The target was an interferon a3-like protein from the cichlid fish Simochromis diagramma. The site was a mostly helical surface, with many glutamates among arginines and neutral polar side chains.

Target sequence: MPLQDEDKLAFIVQILEEVAALFEEHRSSAPWEENTVENFLNIVNKQAEELRSCIGSHSYTTQKVQRRTEMYFKRLSNEILKKNGYSAEAWETIRNITKDHLSQCGFLVNSLGNAH

Starting binder, a nanobody: QVQLQESGGGLVQPGGSLRLSCAASGFTSHLKNVGWFRQAPGKEREFVAASSSAVGSTNYADSVKGRFTISTDNAKNTVYLQMNSLNSGDTAVYYCAATFRYYELMDLEENYSYWGQGTQVTVSS

Folding the sequences together gives this model.
């Protein structure tokens, strides 16, 4: 059966969950105030949960796609954040990259604001 | 910082029961997969049981099926392992494990990002 909107939604849910994990795992190094990161995480996680409830319990990306997506976000963490010392500039790069992903998912990342 | 703290271990007689708890804290996101692993002296750490809130499913090692039950209390961010009909082969340090990502293969240690310090379960007469 060809890829359908439900399969695309399952992939979007995975993207949302990976973004949340990226920010959660490294939140202590983020340049934004704790409540700003917390609000962003709440928004992303709620939208992931709502979308997951709409697509049914058996609609998941394949293990191969899951691993590929996980490896992509681990590279973002290592190549952008870790290699650049978790600087505010590195975090702004992460914010811009994740904003592009979330824009394709119909999300707004404005709650994080600019890193100073 | 994510913290997992196990409790409820102890000494129990063969055929007895024990309930382990794992309190999770230090995060905003929801844990997707949670599980229990165990390590007996001189052996590799092995999978015991796991649960995914993402799909509402559970998985058990063959050696514990029908005797152990994993459950969660999401309001308390607590994972439980009810262990019944215990035997000497269940003696081990039990570790709670968790991750914010859904993985279909819940029995692989590499799919868990956070680990507790362990609680000792000893089954002896």
């Amino acid at each position: 059966m060809p890829l359908q909107d439900e399969d695309k939604l399952a992939f979007i849910v995975q993207i949302l969950e990976e973004v949340a994990a990226l920010f959660e795992e490294h939140r202590s190094s983020a340049p934004w105030e704790e409540n700003t990161v917390e609000n962003f995480l709440n928004i992303v996680n709620k939208q992931a949960e709502e979308l997951r409830s709409c697509i049914g319990s058996h609609s998941y990306t394949t293990q191969k796609v899951q691993r590929r997506t996980e490896m992509y976000f681990k590279r973002l963490s290592n190549e952008i954040l870790k290699k650049n010392g978790y600087s505010a500039e590195a975090w702004e790069t992460i914010r811009n990259i994740t904003k592009d992903h979330l824009s394709q998912c119909g999300f707004l990342v404005n709650s994080l604001g600019n890193a100073h | 910082q994510v913290q997992l703290q196990e409790s409820g271990g102890g000494l129990v007689q063969p055929g007895g029961s024990l309930r382990l708890s794992c309190a999770a804290s230090g995060f905003t996101s929801h844990l997707k997969n949670v599980g229990w692993f165990r390590q007996a002296p001189g052996k590799e750490r092995e999978f015991v049981a796991a649960s995914s809130s993402a799909v509402g499913s559970t998985n058990y090692a063959d050696s514990v099926k029908g005797r152990f039950t994993i459950s969660t209390d999401n309001a308390k961010n607590t994972v439980y392992l009810q262990m019944n009909s215990l035997n000497s082969g269940d003696t081990a340090v039990y570790y709670c494990a968790a991750t914010f990502r859904y993985y279909e293969l819940m029995d692989l240690e590499e799919n868990y990002s956070y680990w507790g310090q362990g609680t000792q379960v000893t089954v002896s007469s």

Every structure and effect described here came from computation, not measurement. Numbering runs sequentially along each chain rather than following an antibody scheme. Each candidate carried one or two swaps in the binding loops (CDRs) of the incumbent, the best design so far.

## Candidate 1: Ser113Glu

Ser113 in CDR3 only grazed target Glu25. Swapping it for glutamate left predicted binding about the same, so the starting design stayed. The pose shifted, and Glu113 formed a salt bridge with target Lys74, perhaps offset by repulsion from target Glu25 and Glu70.

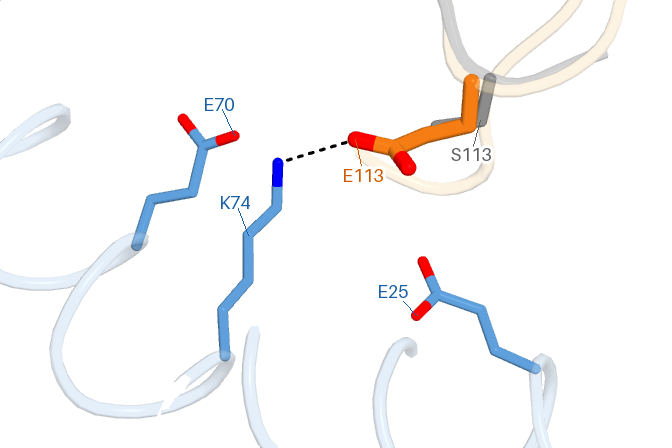
Ser113Glu, with the old side chain gray, the new one orange, and target Glu25, Glu70 and Lys74 blue. Dashes in these pictures mark polar contacts in a single prediction; the description keeps to bonds found in a majority of the models.

## Candidate 2: Ser29Val

Ser29 in CDR1 hydrogen-bonded to target Glu24 and Asn45. Valine was predicted to make little difference and was not kept. It retained the backbone bond to Glu24 and packed against target Ala20 and Glu24, which may have compensated for the lost hydroxyl.

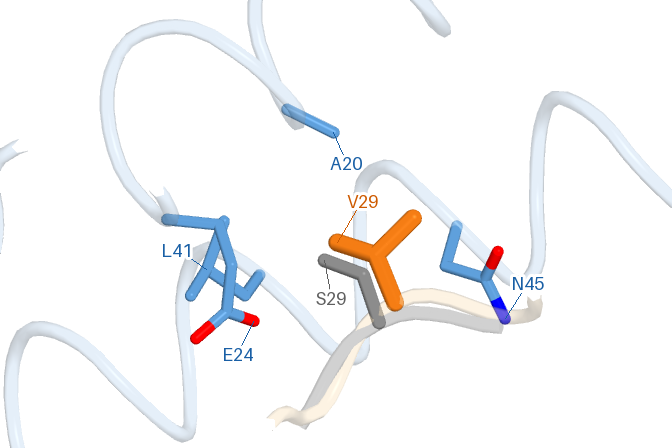
Ser29Val beside target Ala20, Glu24, Leu41 and Asn45.

## Candidate 3: Ser29Tyr and Ala54Glu

The same serine became tyrosine, while CDR2's Ala54, which brushed target Arg52 and Tyr60, became glutamate. The pair was predicted to diminish binding and was dropped. No reliable pose emerged, so contacts could not show which swap mattered.

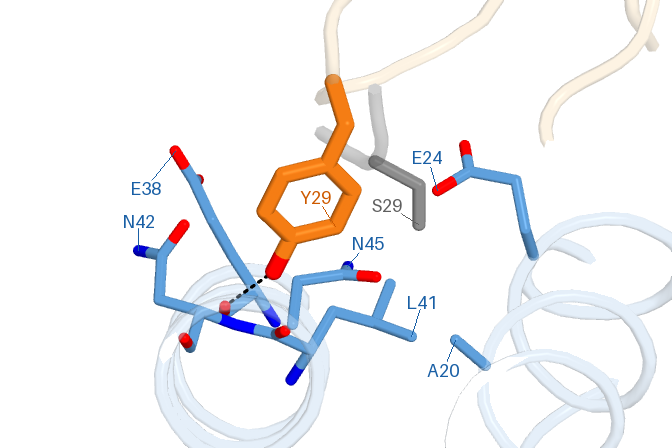
Ser29Tyr among target residues including Glu24, Leu41 and Asn45.

## Candidate 4: Phe100Gly

Phe100 in CDR3 rested against target Glu24. With glycine there, predicted binding diminished, and the incumbent stayed. The binder could not be placed with confidence; removing the ring may have cost packing and loosened the loop.

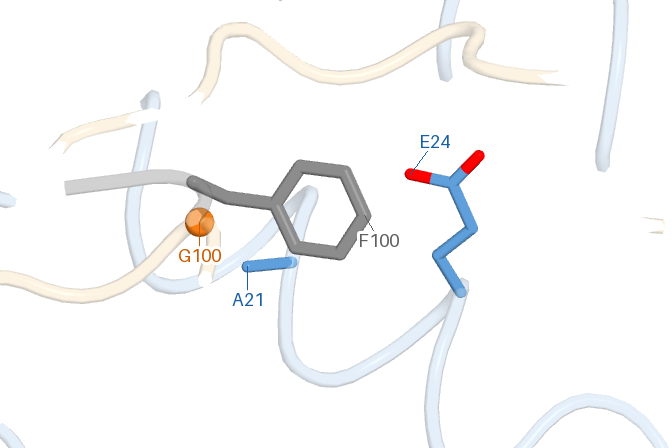
Phe100Gly beside target Ala21 and Glu24.

## Candidate 5: His30Val

His30 in CDR1 packed against target Asn45 and hydrogen-bonded to target Glu49. Predicted binding held level with valine, which was not adopted. Val30 scarcely reached Asn45, and binder Tyr102 lost its backbone bond to target Gln66, suggesting that these contacts were dispensable in this pose.

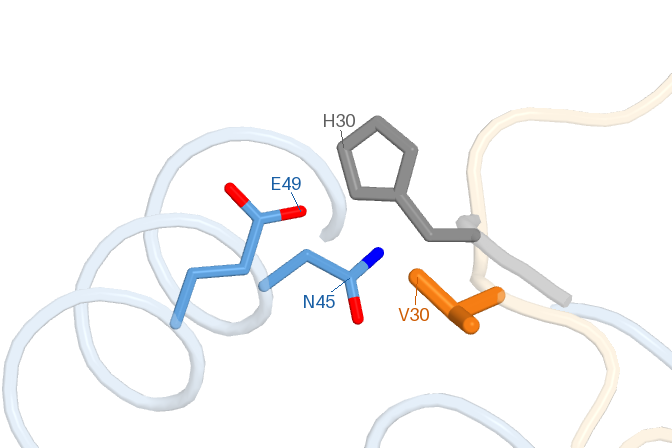
His30Val near target Asn45 and Glu49.

## Candidate 6: Leu105Val

Leu105 in CDR3 lay against target Gln63. Shortening it to valine had no clear effect on computed binding, so leucine remained. Valine almost lost the contact, which had probably contributed little.

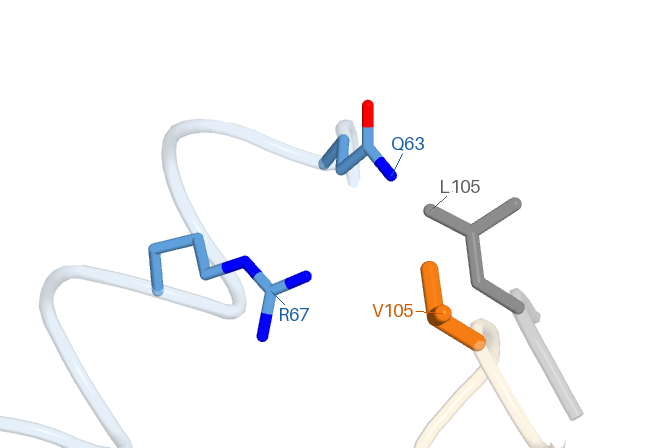
Leu105Val with target Gln63 and Arg67.

## Candidate 7: Phe27Trp

Phe27 in CDR1 leaned on target Glu24. Tryptophan was predicted to boost binding, and this candidate became the incumbent.

Trp27 packed against target Arg27, plausibly because a broad aromatic ring suits arginine's flat, charged end. The pose also shifted: binder His30 gained hydrogen bonds to target Asn42 and Asn45, while binder Thr28 lost contacts with target Glu24, Arg27 and Leu41. The benefit may have come from this whole rearrangement.

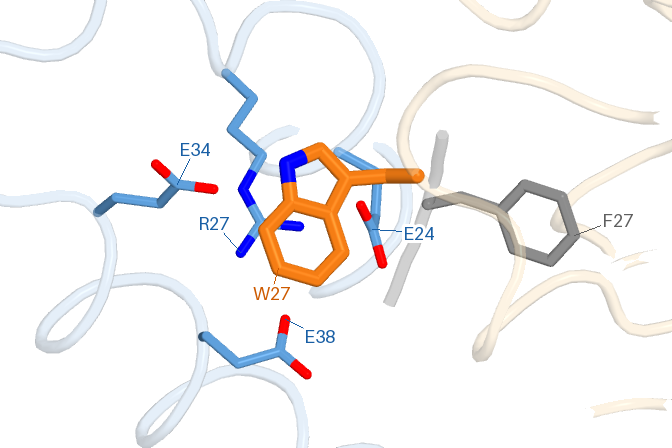
Phe27Trp among target Glu24, Arg27, Glu34 and Glu38.

## Candidate 8: Tyr103Leu

Tyr103 in CDR3 packed against target Gln66 and hydrogen-bonded to target Glu70. Leucine sharply diminished predicted binding and was discarded. There was no dependable pose to inspect, but leucine lacks both the ring and the hydroxyl that probably suited this polar patch.

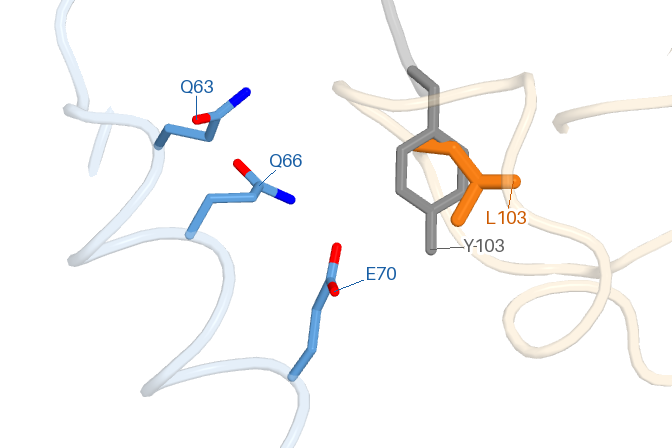
Tyr103Leu beside target Gln63, Gln66 and Glu70.

## Candidate 9: Tyr114His

Tyr114 in CDR3 made glancing contact with target Glu25. Histidine was predicted neither to boost nor to diminish binding appreciably, and the incumbent stood. His114 found no lasting partner, consistent with a position then at the interface's edge.

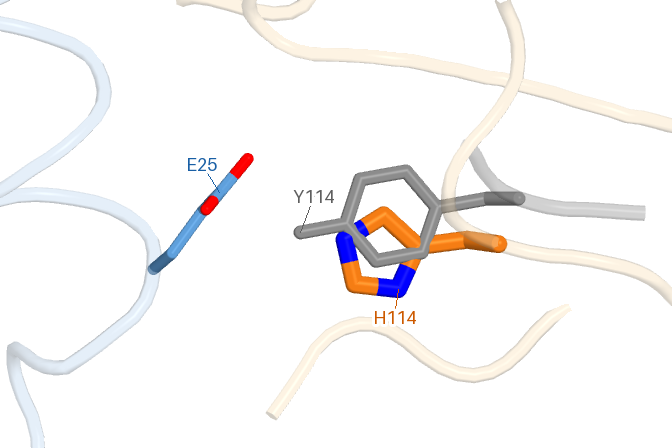
Tyr114His with target Glu25.

## Candidate 10: Val55Trp and Phe100Ala

Val55 in CDR2 touched target Arg52, and Phe100 now lay against target Glu24 and Glu25. Together, the swaps were predicted to diminish binding greatly, and neither was kept. The pose was uncertain. Added bulk at 55, lost packing at 100, or both could have been responsible.

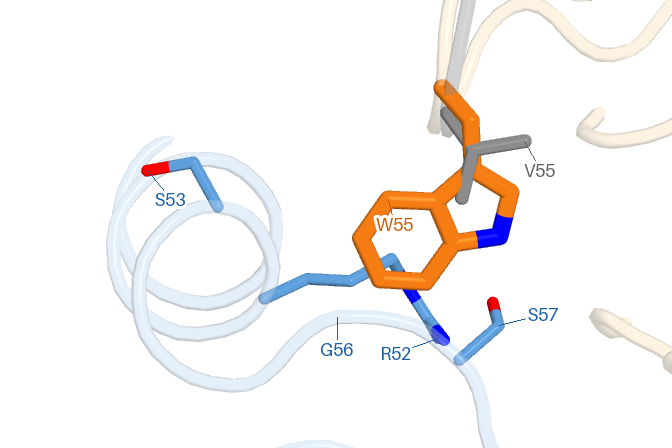
Val55Trp, laid onto the earlier design's pose, with target Arg52, Ser53, Gly56 and Ser57.

## Candidate 11: Arg101Phe

Arg101 in CDR3 formed salt bridges with target Glu18, Glu25 and Glu70 and touched target Ala21. Predicted binding diminished steeply with phenylalanine, so arginine stayed. No trustworthy pose was found, probably because a neutral ring could not replace a positive charge among three carboxylates.

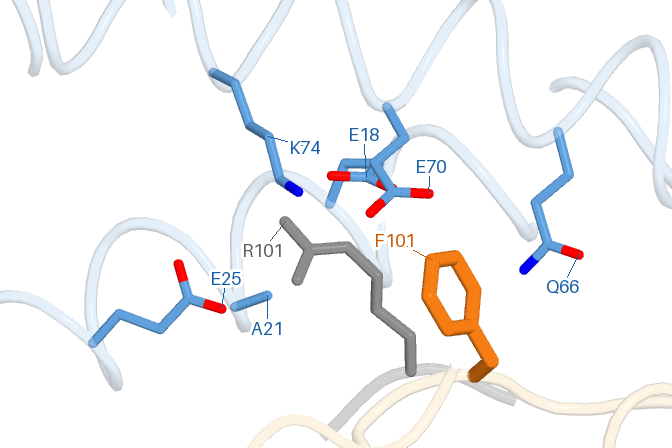
Arg101Phe, laid onto the earlier design's pose, with target residues including Glu18, Glu25 and Glu70.

## Candidate 12: Phe100Arg and Glu110Gln

In CDR3, Phe100 contacted target Glu24 and Glu25, while Glu110 skimmed target Arg67. This pair of swaps greatly diminished modelled binding and was set aside. It gave no convincing pose. Arginine might seem a natural partner for glutamates, but ring packing may have mattered more, although the second swap clouded that inference.

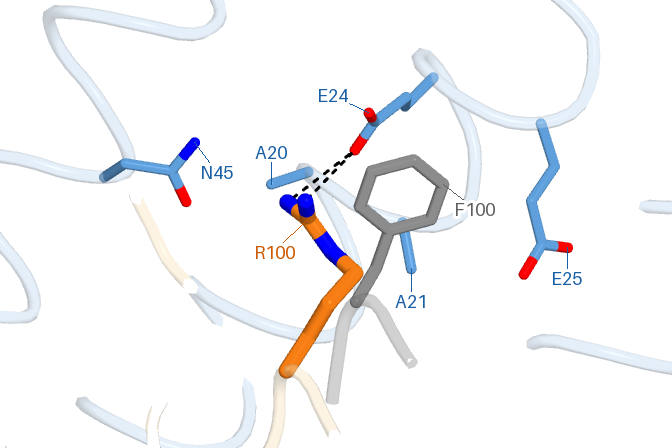
Phe100Arg near target Ala20, Ala21, Glu24, Glu25 and Asn45.

## Candidate 13: Trp27Phe and Phe100Arg

Binder Trp27, which lay on target Arg27, reverted to phenylalanine, and arginine again replaced Phe100 beside target Glu24 and Glu25. Binding was predicted to diminish heavily, leaving the incumbent in place. The pose was again unresolved. Suspicion fell on the shared Phe100Arg, though it was never tested alone.

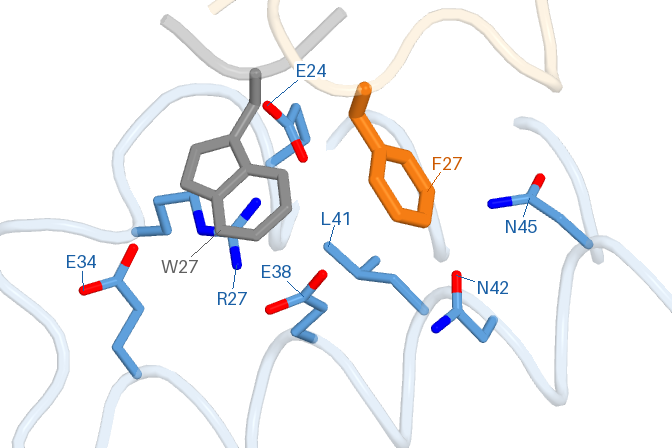
Trp27Phe among target residues including Glu24, Arg27 and Glu34.

## Candidate 14: Tyr102Ser

Tyr102 in CDR3 packed against target Arg52, and its backbone hydrogen-bonded to target Gln66. Serine boosted predicted binding and joined Trp27 in the incumbent.

Ser102 hydrogen-bonded to target Glu17 through both backbone and side chain, and also to Arg52, although binder Arg101 lost some packing. A small polar residue probably let the loop settle against partners that tyrosine could not engage in the same way.

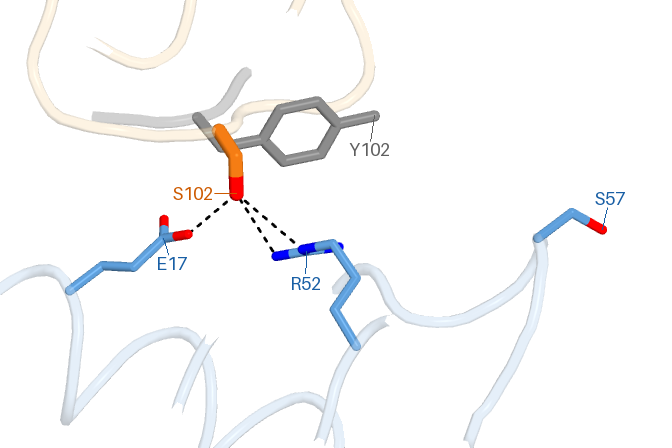
Tyr102Ser beside target Glu17, Arg52 and Ser57.

## Candidate 15: Ala54Ser and Ser102Tyr

Ala54, just within reach of target Arg52, became serine, while Ser102, bonded to target Glu17 and Arg52, returned to tyrosine. The combination was predicted to diminish binding greatly and was dropped.

Ser54 made no stable contact, Tyr102 resumed its earlier interactions, and binder Glu104 lost its packing against target Tyr60. Losing the Glu17 bonds was a likely cause, though Ala54Ser may have contributed.

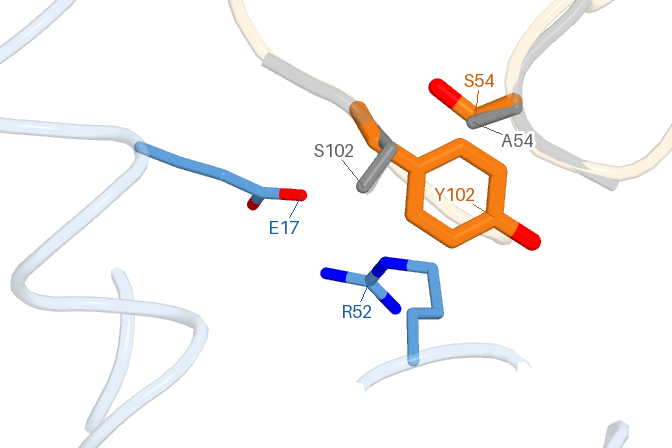
Ser102Tyr and Ala54Ser with target Glu17 and Arg52.

## Candidate 16: Asn111Ile

Asn111 in CDR3 hydrogen-bonded to target Arg67. Isoleucine diminished computed binding, so asparagine remained. Ile111 had no consistent partner, and binder Ser102 lost its bond to target Arg52. These polar losses apparently outweighed binder Arg101's renewed packing against target Ala21.

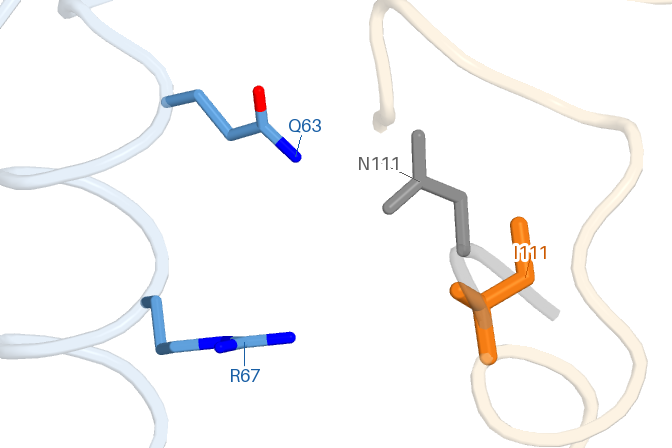
Asn111Ile near target Gln63 and Arg67.

## Candidate 17: Phe100Tyr and Ser113His

In the incumbent, Phe100 rested on target Glu24 and Ser113 grazed target Glu25. The two swaps were predicted to boost binding, and both were kept.

Tyr100 spread across target Ala21, Glu24 and Glu25. His113 packed against and hydrogen-bonded to target Glu70, and binder Tyr114 did likewise with Glu25. Polar rings plausibly suited this acidic surface, but neither swap could be credited alone.

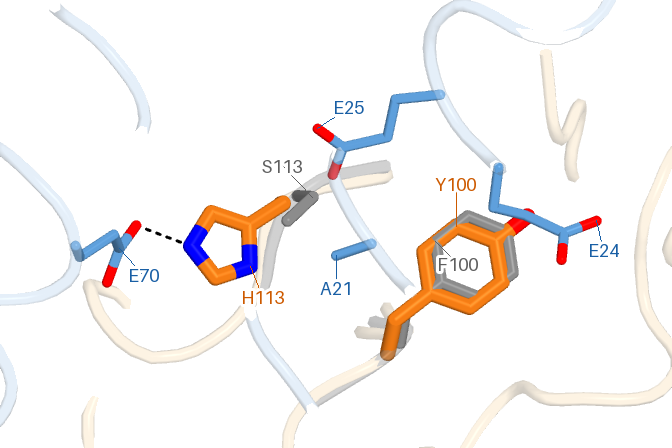
Phe100Tyr and Ser113His with target Ala21, Glu24, Glu25 and Glu70.

## The design and its target

The best design carried Phe27Trp, Phe100Tyr, Tyr102Ser and Ser113His. It had a confidently modelled interface and was predicted to bind far better than the starting nanobody.

Final sequence: QVQLQESGGGLVQPGGSLRLSCAASGWTSHLKNVGWFRQAPGKEREFVAASSSAVGSTNYADSVKGRFTISTDNAKNTVYLQMNSLNSGDTAVYYCAATYRSYELMDLEENYHYWGQGTQVTVSS

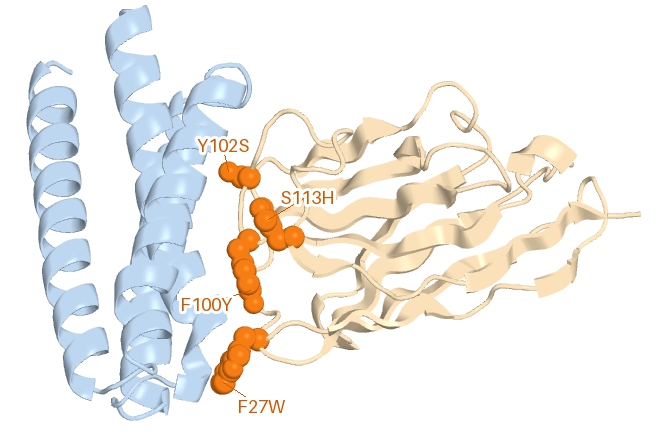
The final complex, with the target pale blue, the binder pale orange, and side chains that differ from the start as orange spheres.

The predictions favored an interface carried mainly by CDR3: an aromatic ring at binder position 100, arginine at 101 facing the target's glutamates, a small hydrogen-bonding residue at 102 and tyrosine at 103. Asparagine at 111 supported this core, as did histidine at 113 when paired with Tyr100. In CDR1, they favored tryptophan at 27, against target Arg27.

Single swaps at binder positions 29, 30, 105 and 114 offered no clear predicted gain, nor did glutamate at 113. The predictions argued against removing the ring at 100, restoring tyrosine at 102, or trading the charged and polar side chains at 101, 103 and 111 for hydrophobic ones.